User: The target is a DUF3310 domain-containing protein from Kyanoviridae.

Target sequence: MRKYSEDEILKEISDYVDNTYGAHYSVGTVQTLDLIESVGDAQAFCRSNILKYASRYDKKGTARKDIVKIIHYGMLLLHFYDKHDGNY

Starting nanobody, numbered sequentially along the chain: QVQLQESGGGLVQPGGSLRLSCAASGFTLSDHYTYWVRQAPGEGREWVSVILAGTATAYYADSVKGRFTIARDNVKNTLYLLMDSLKSDDTAVYYCAAFPDLPPEKPSDIHWGQGTQVTVSS

Backbone model:
Amino acid sequence: MRKYSEDEILKEISDYVDNTYGAHYSVGTVQTLDLIESVGDAQAFCRSNILKYASRYDKKGTARKDIVKIIHYGMLLLHFYDKHDGNY
Amino acid sequence: QVQLQESGGGLVQPGGSLRLSCAASGFTLSDHYTYWVRQAPGEGREWVSVILAGTATAYYADSVKGRFTIARDNVKNTLYLLMDSLKSDDTAVYYCAAFPDLPPEKPSDIHWGQGTQVTVSS
């Protein structure tokens, strides 16, 4: 176990991501993310959500959930940055 | 108590127009990803349109693009679907759905309305 629990947190985030993208969601979640990416807005979308949760986590009584969302959008931001080379 | 309630469905001729409303109570609609989804008889649910949480940015399924307009009134806490140039293929029960985070963490985080019937028939 790492001094600051990074290994336990990484496992928690992995489980969170796996549960979040379950194929049983019928509202069009994947289609929405794909459409955001297709118009070149994916990095801006991720950044905006990071700012949203960072701005509110200590004010809403959902701090831990909001911090987990910051991490998840950070992962998505890195993915989209690497995919598009940071040029947009 | 969290609720979504659709209204505005009905019988309309091909080429006609309808405006659907979805009134939200118990939560702030503008903080949520807000969707229209439809289900035709004997078919699965089909995604129609979305407004992204915290923005006015909207996306549409290809089957309705150019004919339908989604709008959110933040003062009235109400989502709308303005449907123009209606075709028989648009006949379905229309549901609104809302959730705060994309993607939602589990199915129970999705708030669903009860649906409103739209019938396009000569």

Advisor: All structures and binding changes here are computed predictions, unconfirmed by measurement.

User: Tell me whether Y33→I + L52→N affects how the binder binds the target.

Advisor: It seems to: predicted binding weakens. In the starting binder, Y33 in CDR1 rests against target F45, and L52 in CDR2 against target I36. Losing a ring and making a leucine polar may spoil these hydrophobic contacts, but the variant cannot be placed reliably.

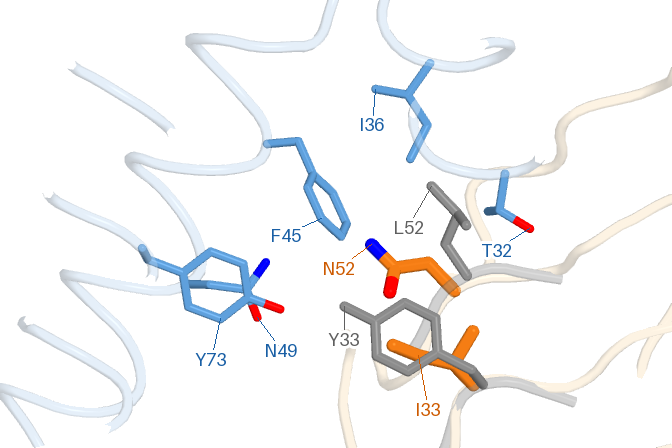
Y33→I + L52→N, with old side chains gray, new ones orange, and target T32, I36 and F45 blue. Throughout, dashed lines are the polar contacts of just the one model drawn; only those that persist from model to model count as bonds in the text.

User: If we introduce D31→W + F99→W, should we expect the binder to improve?

Advisor: No, expect a decline. Binder D31 in CDR1 has no stable contact, while F99 in CDR3 meets target V27. Either tryptophan might be too bulky, though the variant's binding geometry is uncertain.

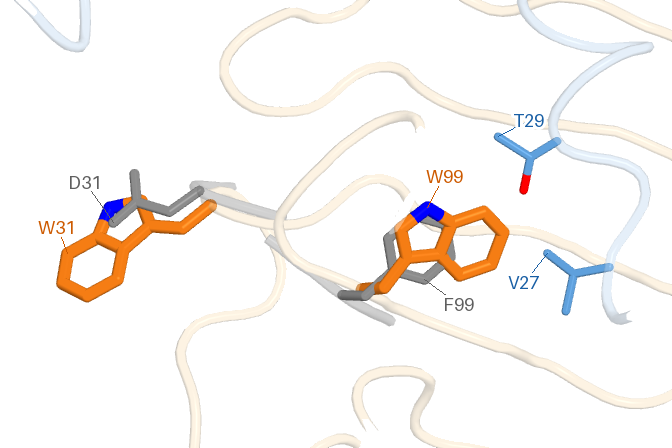
D31→W + F99→W, shown with target V27 and T29.

User: Is the F99→P variant a stronger or weaker binder than the current lead?

Advisor: Neither, it is predicted to be about on par. Proline only grazes target V27, and binder P104 leaves target T29. Binder D101 gains packing against target Y53 and Y73 and a hydrogen bond to the latter, which may compensate. The starting design remains the current lead.

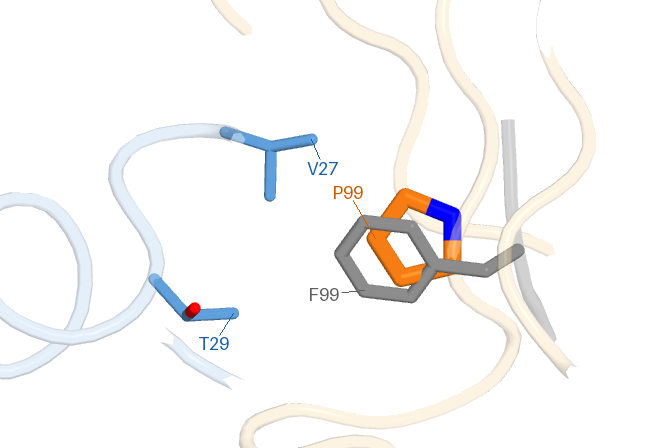
F99→P beside target V27 and T29.

User: Evaluate Y33→F + Y59→V: better binder, worse binder, or equivalent?

Advisor: Worse binder, by prediction. Binder Y33 contacts target F45, and Y59 in CDR2 covers target L35 and I36. Valine may be too short for that helical patch, but without a dependable structure or separate variants, the lost hydroxyl at 33 could also matter.

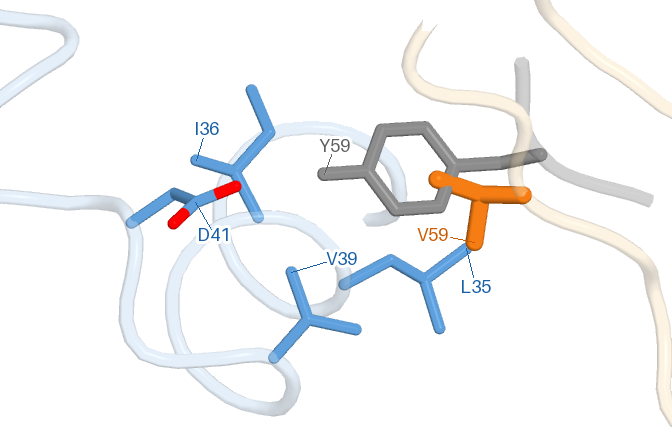
Y59→V with target L35, I36, V39 and D41.

User: Does Y35→A + L102→R affect binding?

Advisor: It seems to: predicted binding weakens sharply. Binder Y35 in CDR1 touches target V27 and hydrogen-bonds to target T32, while L102 in CDR3 nestles among target T29, T32, L33 and F45. No reliable arrangement emerges for the variant. Alanine cannot supply that hydrogen bond, and arginine's charge probably suits the largely nonpolar site poorly.

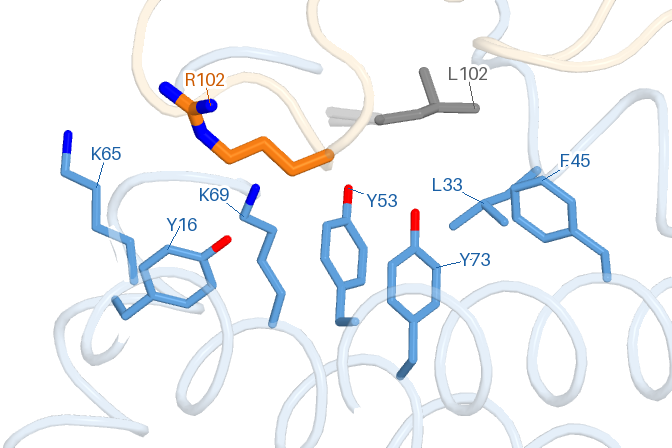
L102→R with target L33, F45, Y53, K69 and Y73.

User: Should we expect P100→E + K106→Y to improve the binder?

Advisor: Yes, a large improvement is expected, and this becomes the current lead. In CDR3, P100 only brushes target K52, whereas E100 forms a salt bridge with target R56. Binder K106 has a backbone hydrogen bond to target Y25, while Y106 instead lies against target N19 and hydrogen-bonds to it. Binder E105 also engages that asparagine, and binder D101 gains a hydrogen bond to target Y73. Either mutation, or both, could drive the gain.

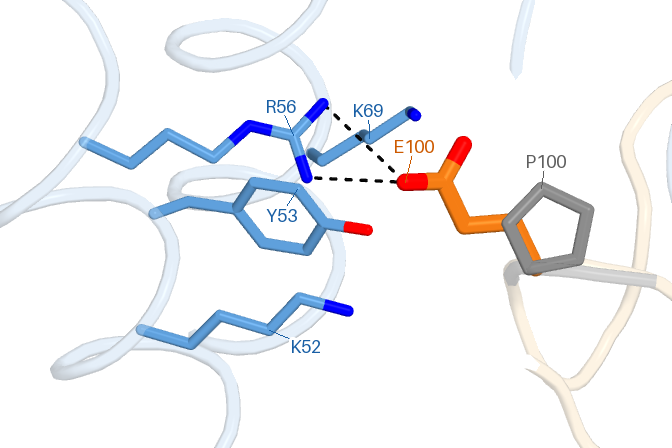
P100→E with target K52, Y53, R56 and K69.

User: Is P104→V + Y106→K stronger or weaker than the current lead?

Advisor: Much weaker, as modelled. In CDR3, P104 sits against target T29, but valine only skims the surface. Lysine at 106 gives up target N19. The binder shifts, gaining some contacts while its framework residues V37 and W47 lose target V27 and G28. Proline's rigidity may help hold the loop in place.

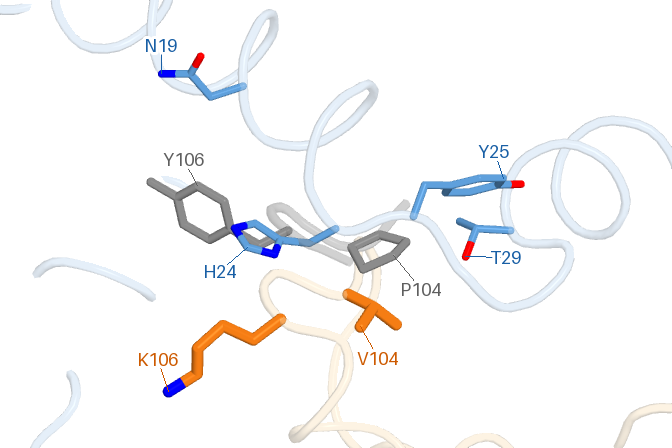
P104→V + Y106→K with target N19, H24, Y25 and T29.

User: Evaluate Y59→F + D101→N: better, worse, or equivalent?

Advisor: A better binder in the predictions, so both mutations carry forward. Binder F59 keeps target L35 and I36 and adds V39, consistent with a hydrophobic patch. Binder N101 gives up the salt bridge to target K69, but retains hydrogen bonds to target Y53 and Y73 and adds one to Y16. An amide both donates and accepts hydrogen bonds, which may suit these tyrosines. Neither mutation can be credited alone.

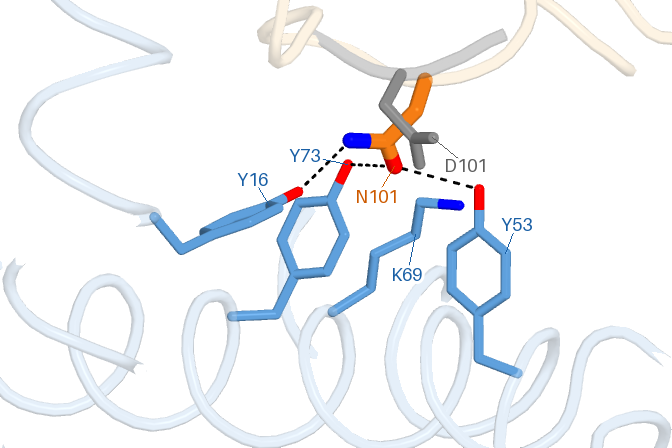
D101→N among target Y16, Y53, K69 and Y73.

User: Tell me whether P103→E affects binding.

Advisor: It seems to: computed binding weakens greatly. P103 in CDR3 leans on target T20 and H72. The variant has no trustworthy placement, but partly burying a charge there would plausibly be costly.

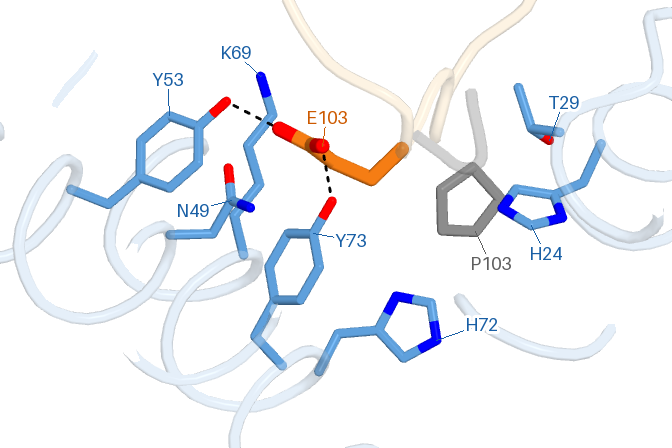
P103→E with target H24, T29, H72 and Y73.

User: If we introduce P104→S + E105→D, should the binder improve?

Advisor: No, expect a steep decline. Binder residue 104 trades target T29 for Y16, K69 and Y73. Binder E105 contacts target Y16 and N19, whereas the shorter aspartate makes only glancing contacts. Binder L102 also loses target L33, suggesting an unfavorable CDR3 rearrangement despite new polar contacts.

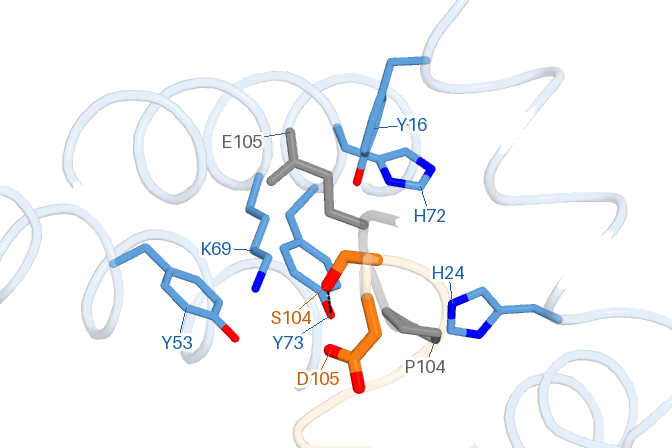
P104→S + E105→D, with the old binder overlaid on the new pose, beside target Y16, K69 and Y73.

User: Is F59→I + F99→W stronger or weaker than the current lead?

Advisor: Far weaker, by prediction. Binder F59 spans target L35, I36 and V39, and binder F99 meets target V27. Isoleucine may cover too little and tryptophan may crowd its site, but the modelled complex is too uncertain to tell.

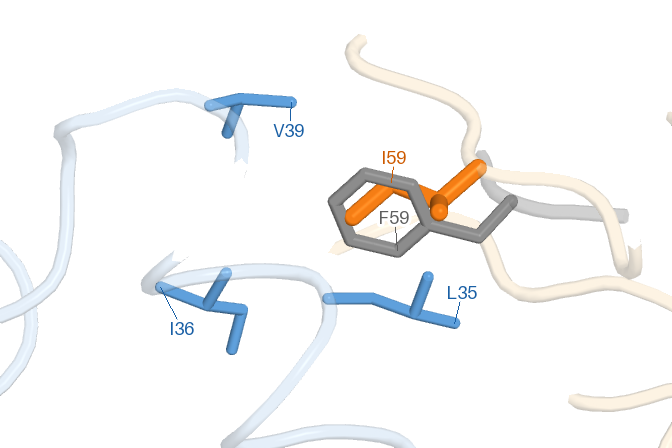
F59→I with target L35, I36 and V39.

User: Evaluate Y35→F + E105→D: better, worse, or equivalent?

Advisor: A much worse binder is predicted. Without its hydroxyl, binder residue 35 loses the hydrogen bond to target T32, and it also leaves target V27. Binder D105 loses target N19, and its new salt bridge to target K69 apparently cannot offset the losses.

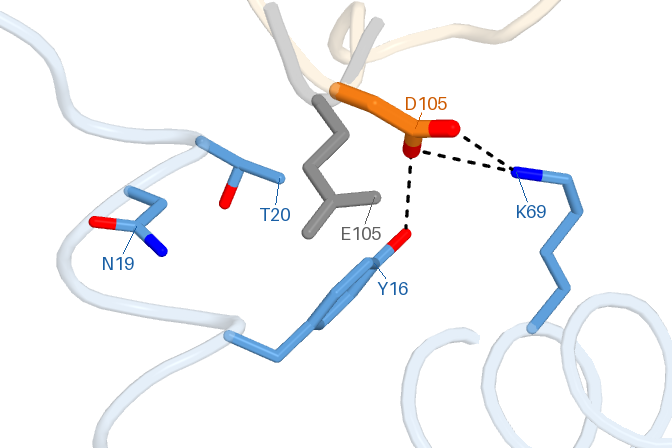
E105→D with target Y16, N19, T20 and K69.

User: Does Y33→F + F59→N change how well the binder binds?

Advisor: It seems to: predicted binding falls a long way. Binder F33 retains target F45 and adds T32, but N59 keeps only target L35 from its hydrophobic patch. Binder N101 also loses hydrogen bonds to target Y16 and Y73. The small polar side chain at 59 is a plausible cause, though it is not isolated.

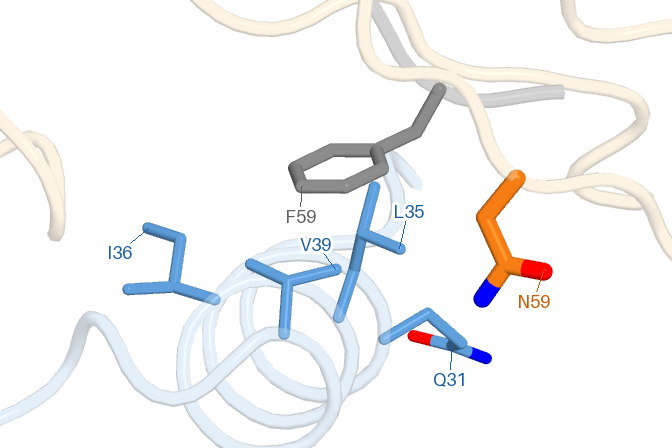
F59→N with target Q31, L35, I36 and V39.

User: Should we expect an improvement from L52→Y?

Advisor: No, expect a large decline. Binder L52 fits against target I36, where a tyrosine ring may lack room. That is an inference, since the variant's position on the target is unresolved.

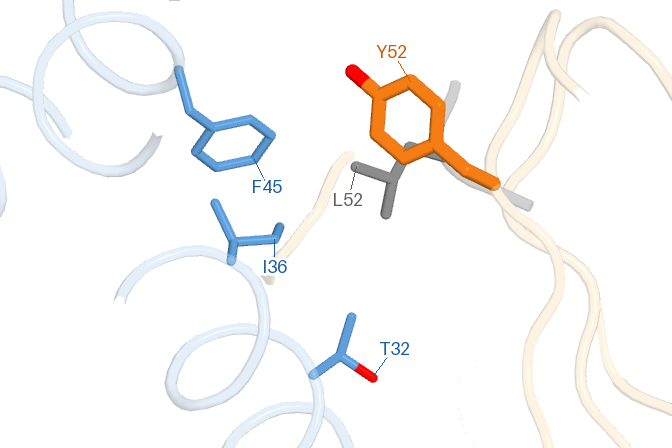
L52→Y with target T32, I36 and F45.

User: Is P103→F stronger or weaker than the current lead?

Advisor: Stronger, as modelled, and it becomes the current lead. Phenylalanine keeps proline's contacts with target T20 and H72 and also reaches L33, Y73 and L76. The ring appears to fill a largely hydrophobic pocket between helices, outweighing the hydrogen bonds lost from binder N101 to target Y16 and from the binder's L102 backbone to target Y73.

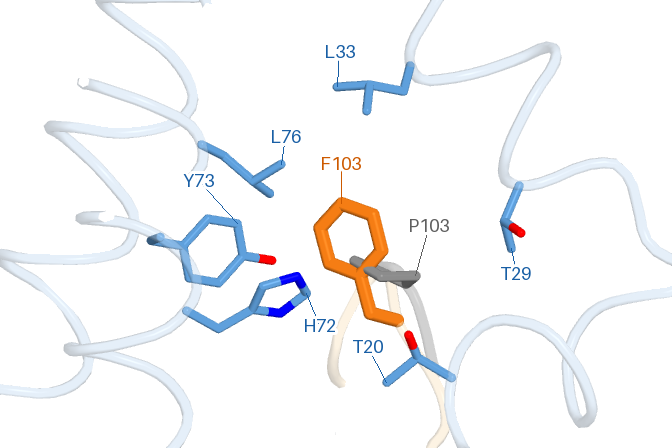
P103→F among target T20, L33, H72, Y73 and L76.

User: Evaluate F59→I on its own: better, worse, or equivalent?

Advisor: Worse, according to the prediction. Isoleucine holds target L35 but loses I36 and V39. This single mutation supports the idea that the patch needs a broad ring to cover it.

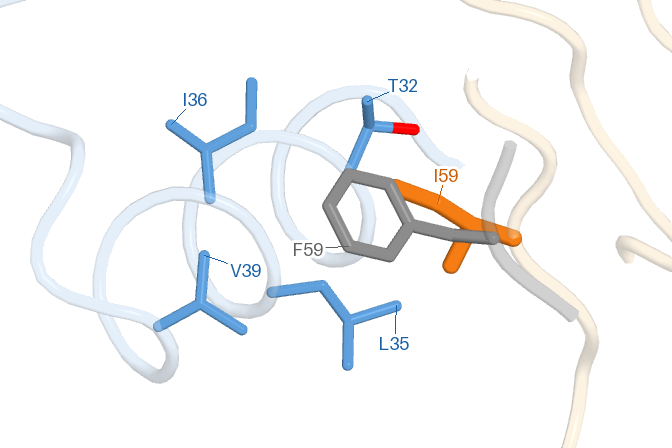
F59→I beside target T32, L35, I36 and V39.

User: Tell me whether N101→Q affects binding.

Advisor: It seems to: modelled binding weakens severely. Glutamine still touches target K69 but loses the hydrogen bonds to target Y53 and Y73. Its extra methylene probably carries the amide out of position.

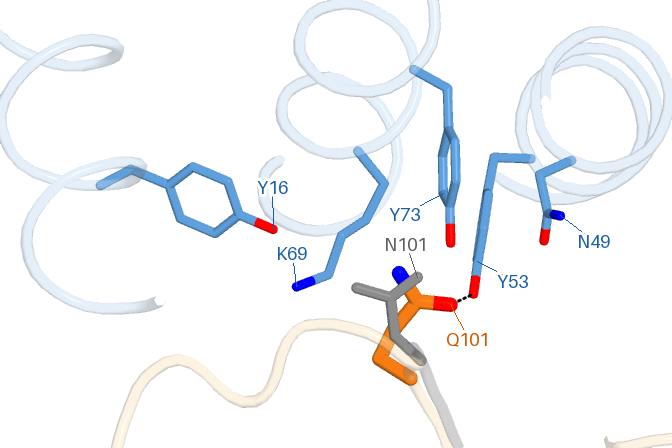
N101→Q with target Y16, Y53, K69 and Y73.

User: If we introduce F103→L, should the binder improve?

Advisor: No, expect a decline. Leucine retains target H72 and Y73 but no longer reaches T20, L33 or L76, so it seems to underfill the pocket. Binder N101 also loses its hydrogen bond to target Y53.

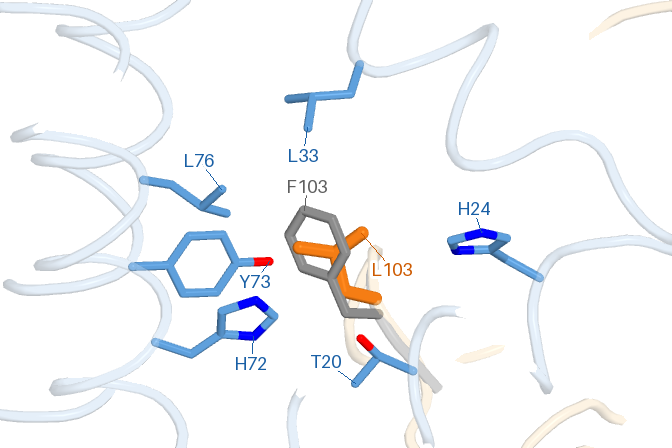
F103→L with target T20, L33, H72, Y73 and L76.

User: Is F103→V + E105→Y stronger or weaker than the current lead?

Advisor: Much weaker, in the predictions. Valine likewise keeps only target H72 and Y73. Binder Y105 touches target Y16 and V68 but loses glutamate's hydrogen bond to target N19. Both losses may contribute.

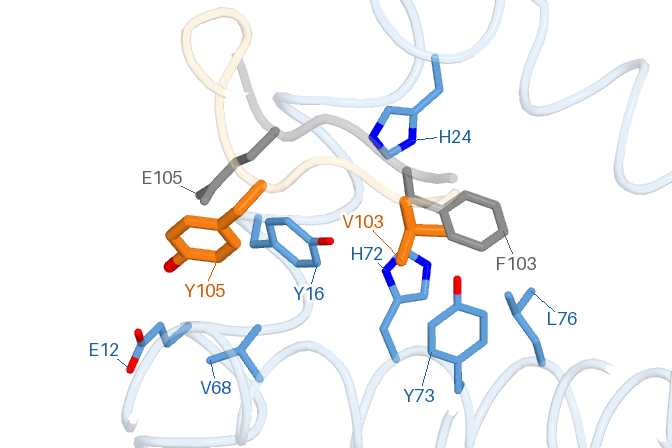
F103→V + E105→Y with target Y16, V68, H72 and Y73.

User: Which design is best overall, and what does this target want from a binder?

Advisor: The best carries Y59→F + P100→E + D101→N + P103→F + K106→Y. It is predicted to bind far better than the start, with a confidently modelled interface.

Its sequence: QVQLQESGGGLVQPGGSLRLSCAASGFTLSDHYTYWVRQAPGEGREWVSVILAGTATAFYADSVKGRFTIARDNVKNTLYLLMDSLKSDDTAVYYCAAFENLFPEYPSDIHWGQGTQVTVSS

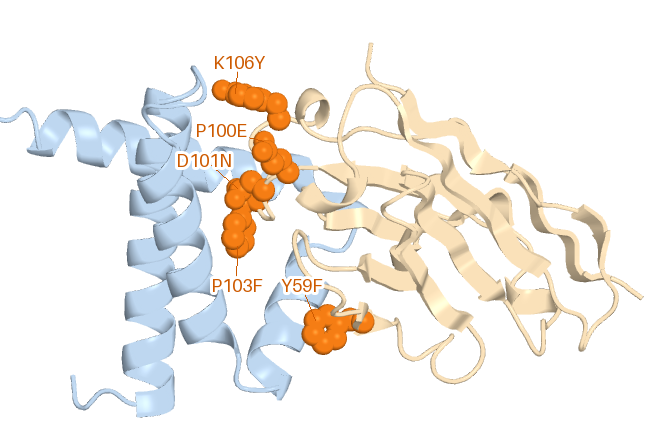
The whole final complex, with the target pale blue, the binder pale orange, and side chains that differ from the start as orange spheres.

The predictions favor a CDR3 with a hydrophobic center: L102 against target L33 and F45, and phenylalanine at 103 reaching target L33, H72, Y73 and L76. Around it they favor well-placed polar groups, with binder E100 pairing with target R56, N101 bonding to target Y53 and Y73, and E105 to target N19. Binder P104 and Y106 seem worth keeping, although neither is varied alone or makes a steady contact in the final model.

Elsewhere, they favor phenylalanine at 59 across target L35, I36 and V39, leucine at 52 on target I36, and tyrosines at 33 and 35 meeting target F45 and T32, respectively. Binder V37, W47, F99 and W112 gather around target V27, though proline is tolerated at 99 in the starting design.

Single mutations argue against glutamate or leucine at 103, a longer amide at 101, isoleucine at 59 and tyrosine at 52. Paired mutations suggest, less firmly, avoiding arginine at 102, aspartate at 105, tryptophan at 99 and loss of the hydroxyl at 35.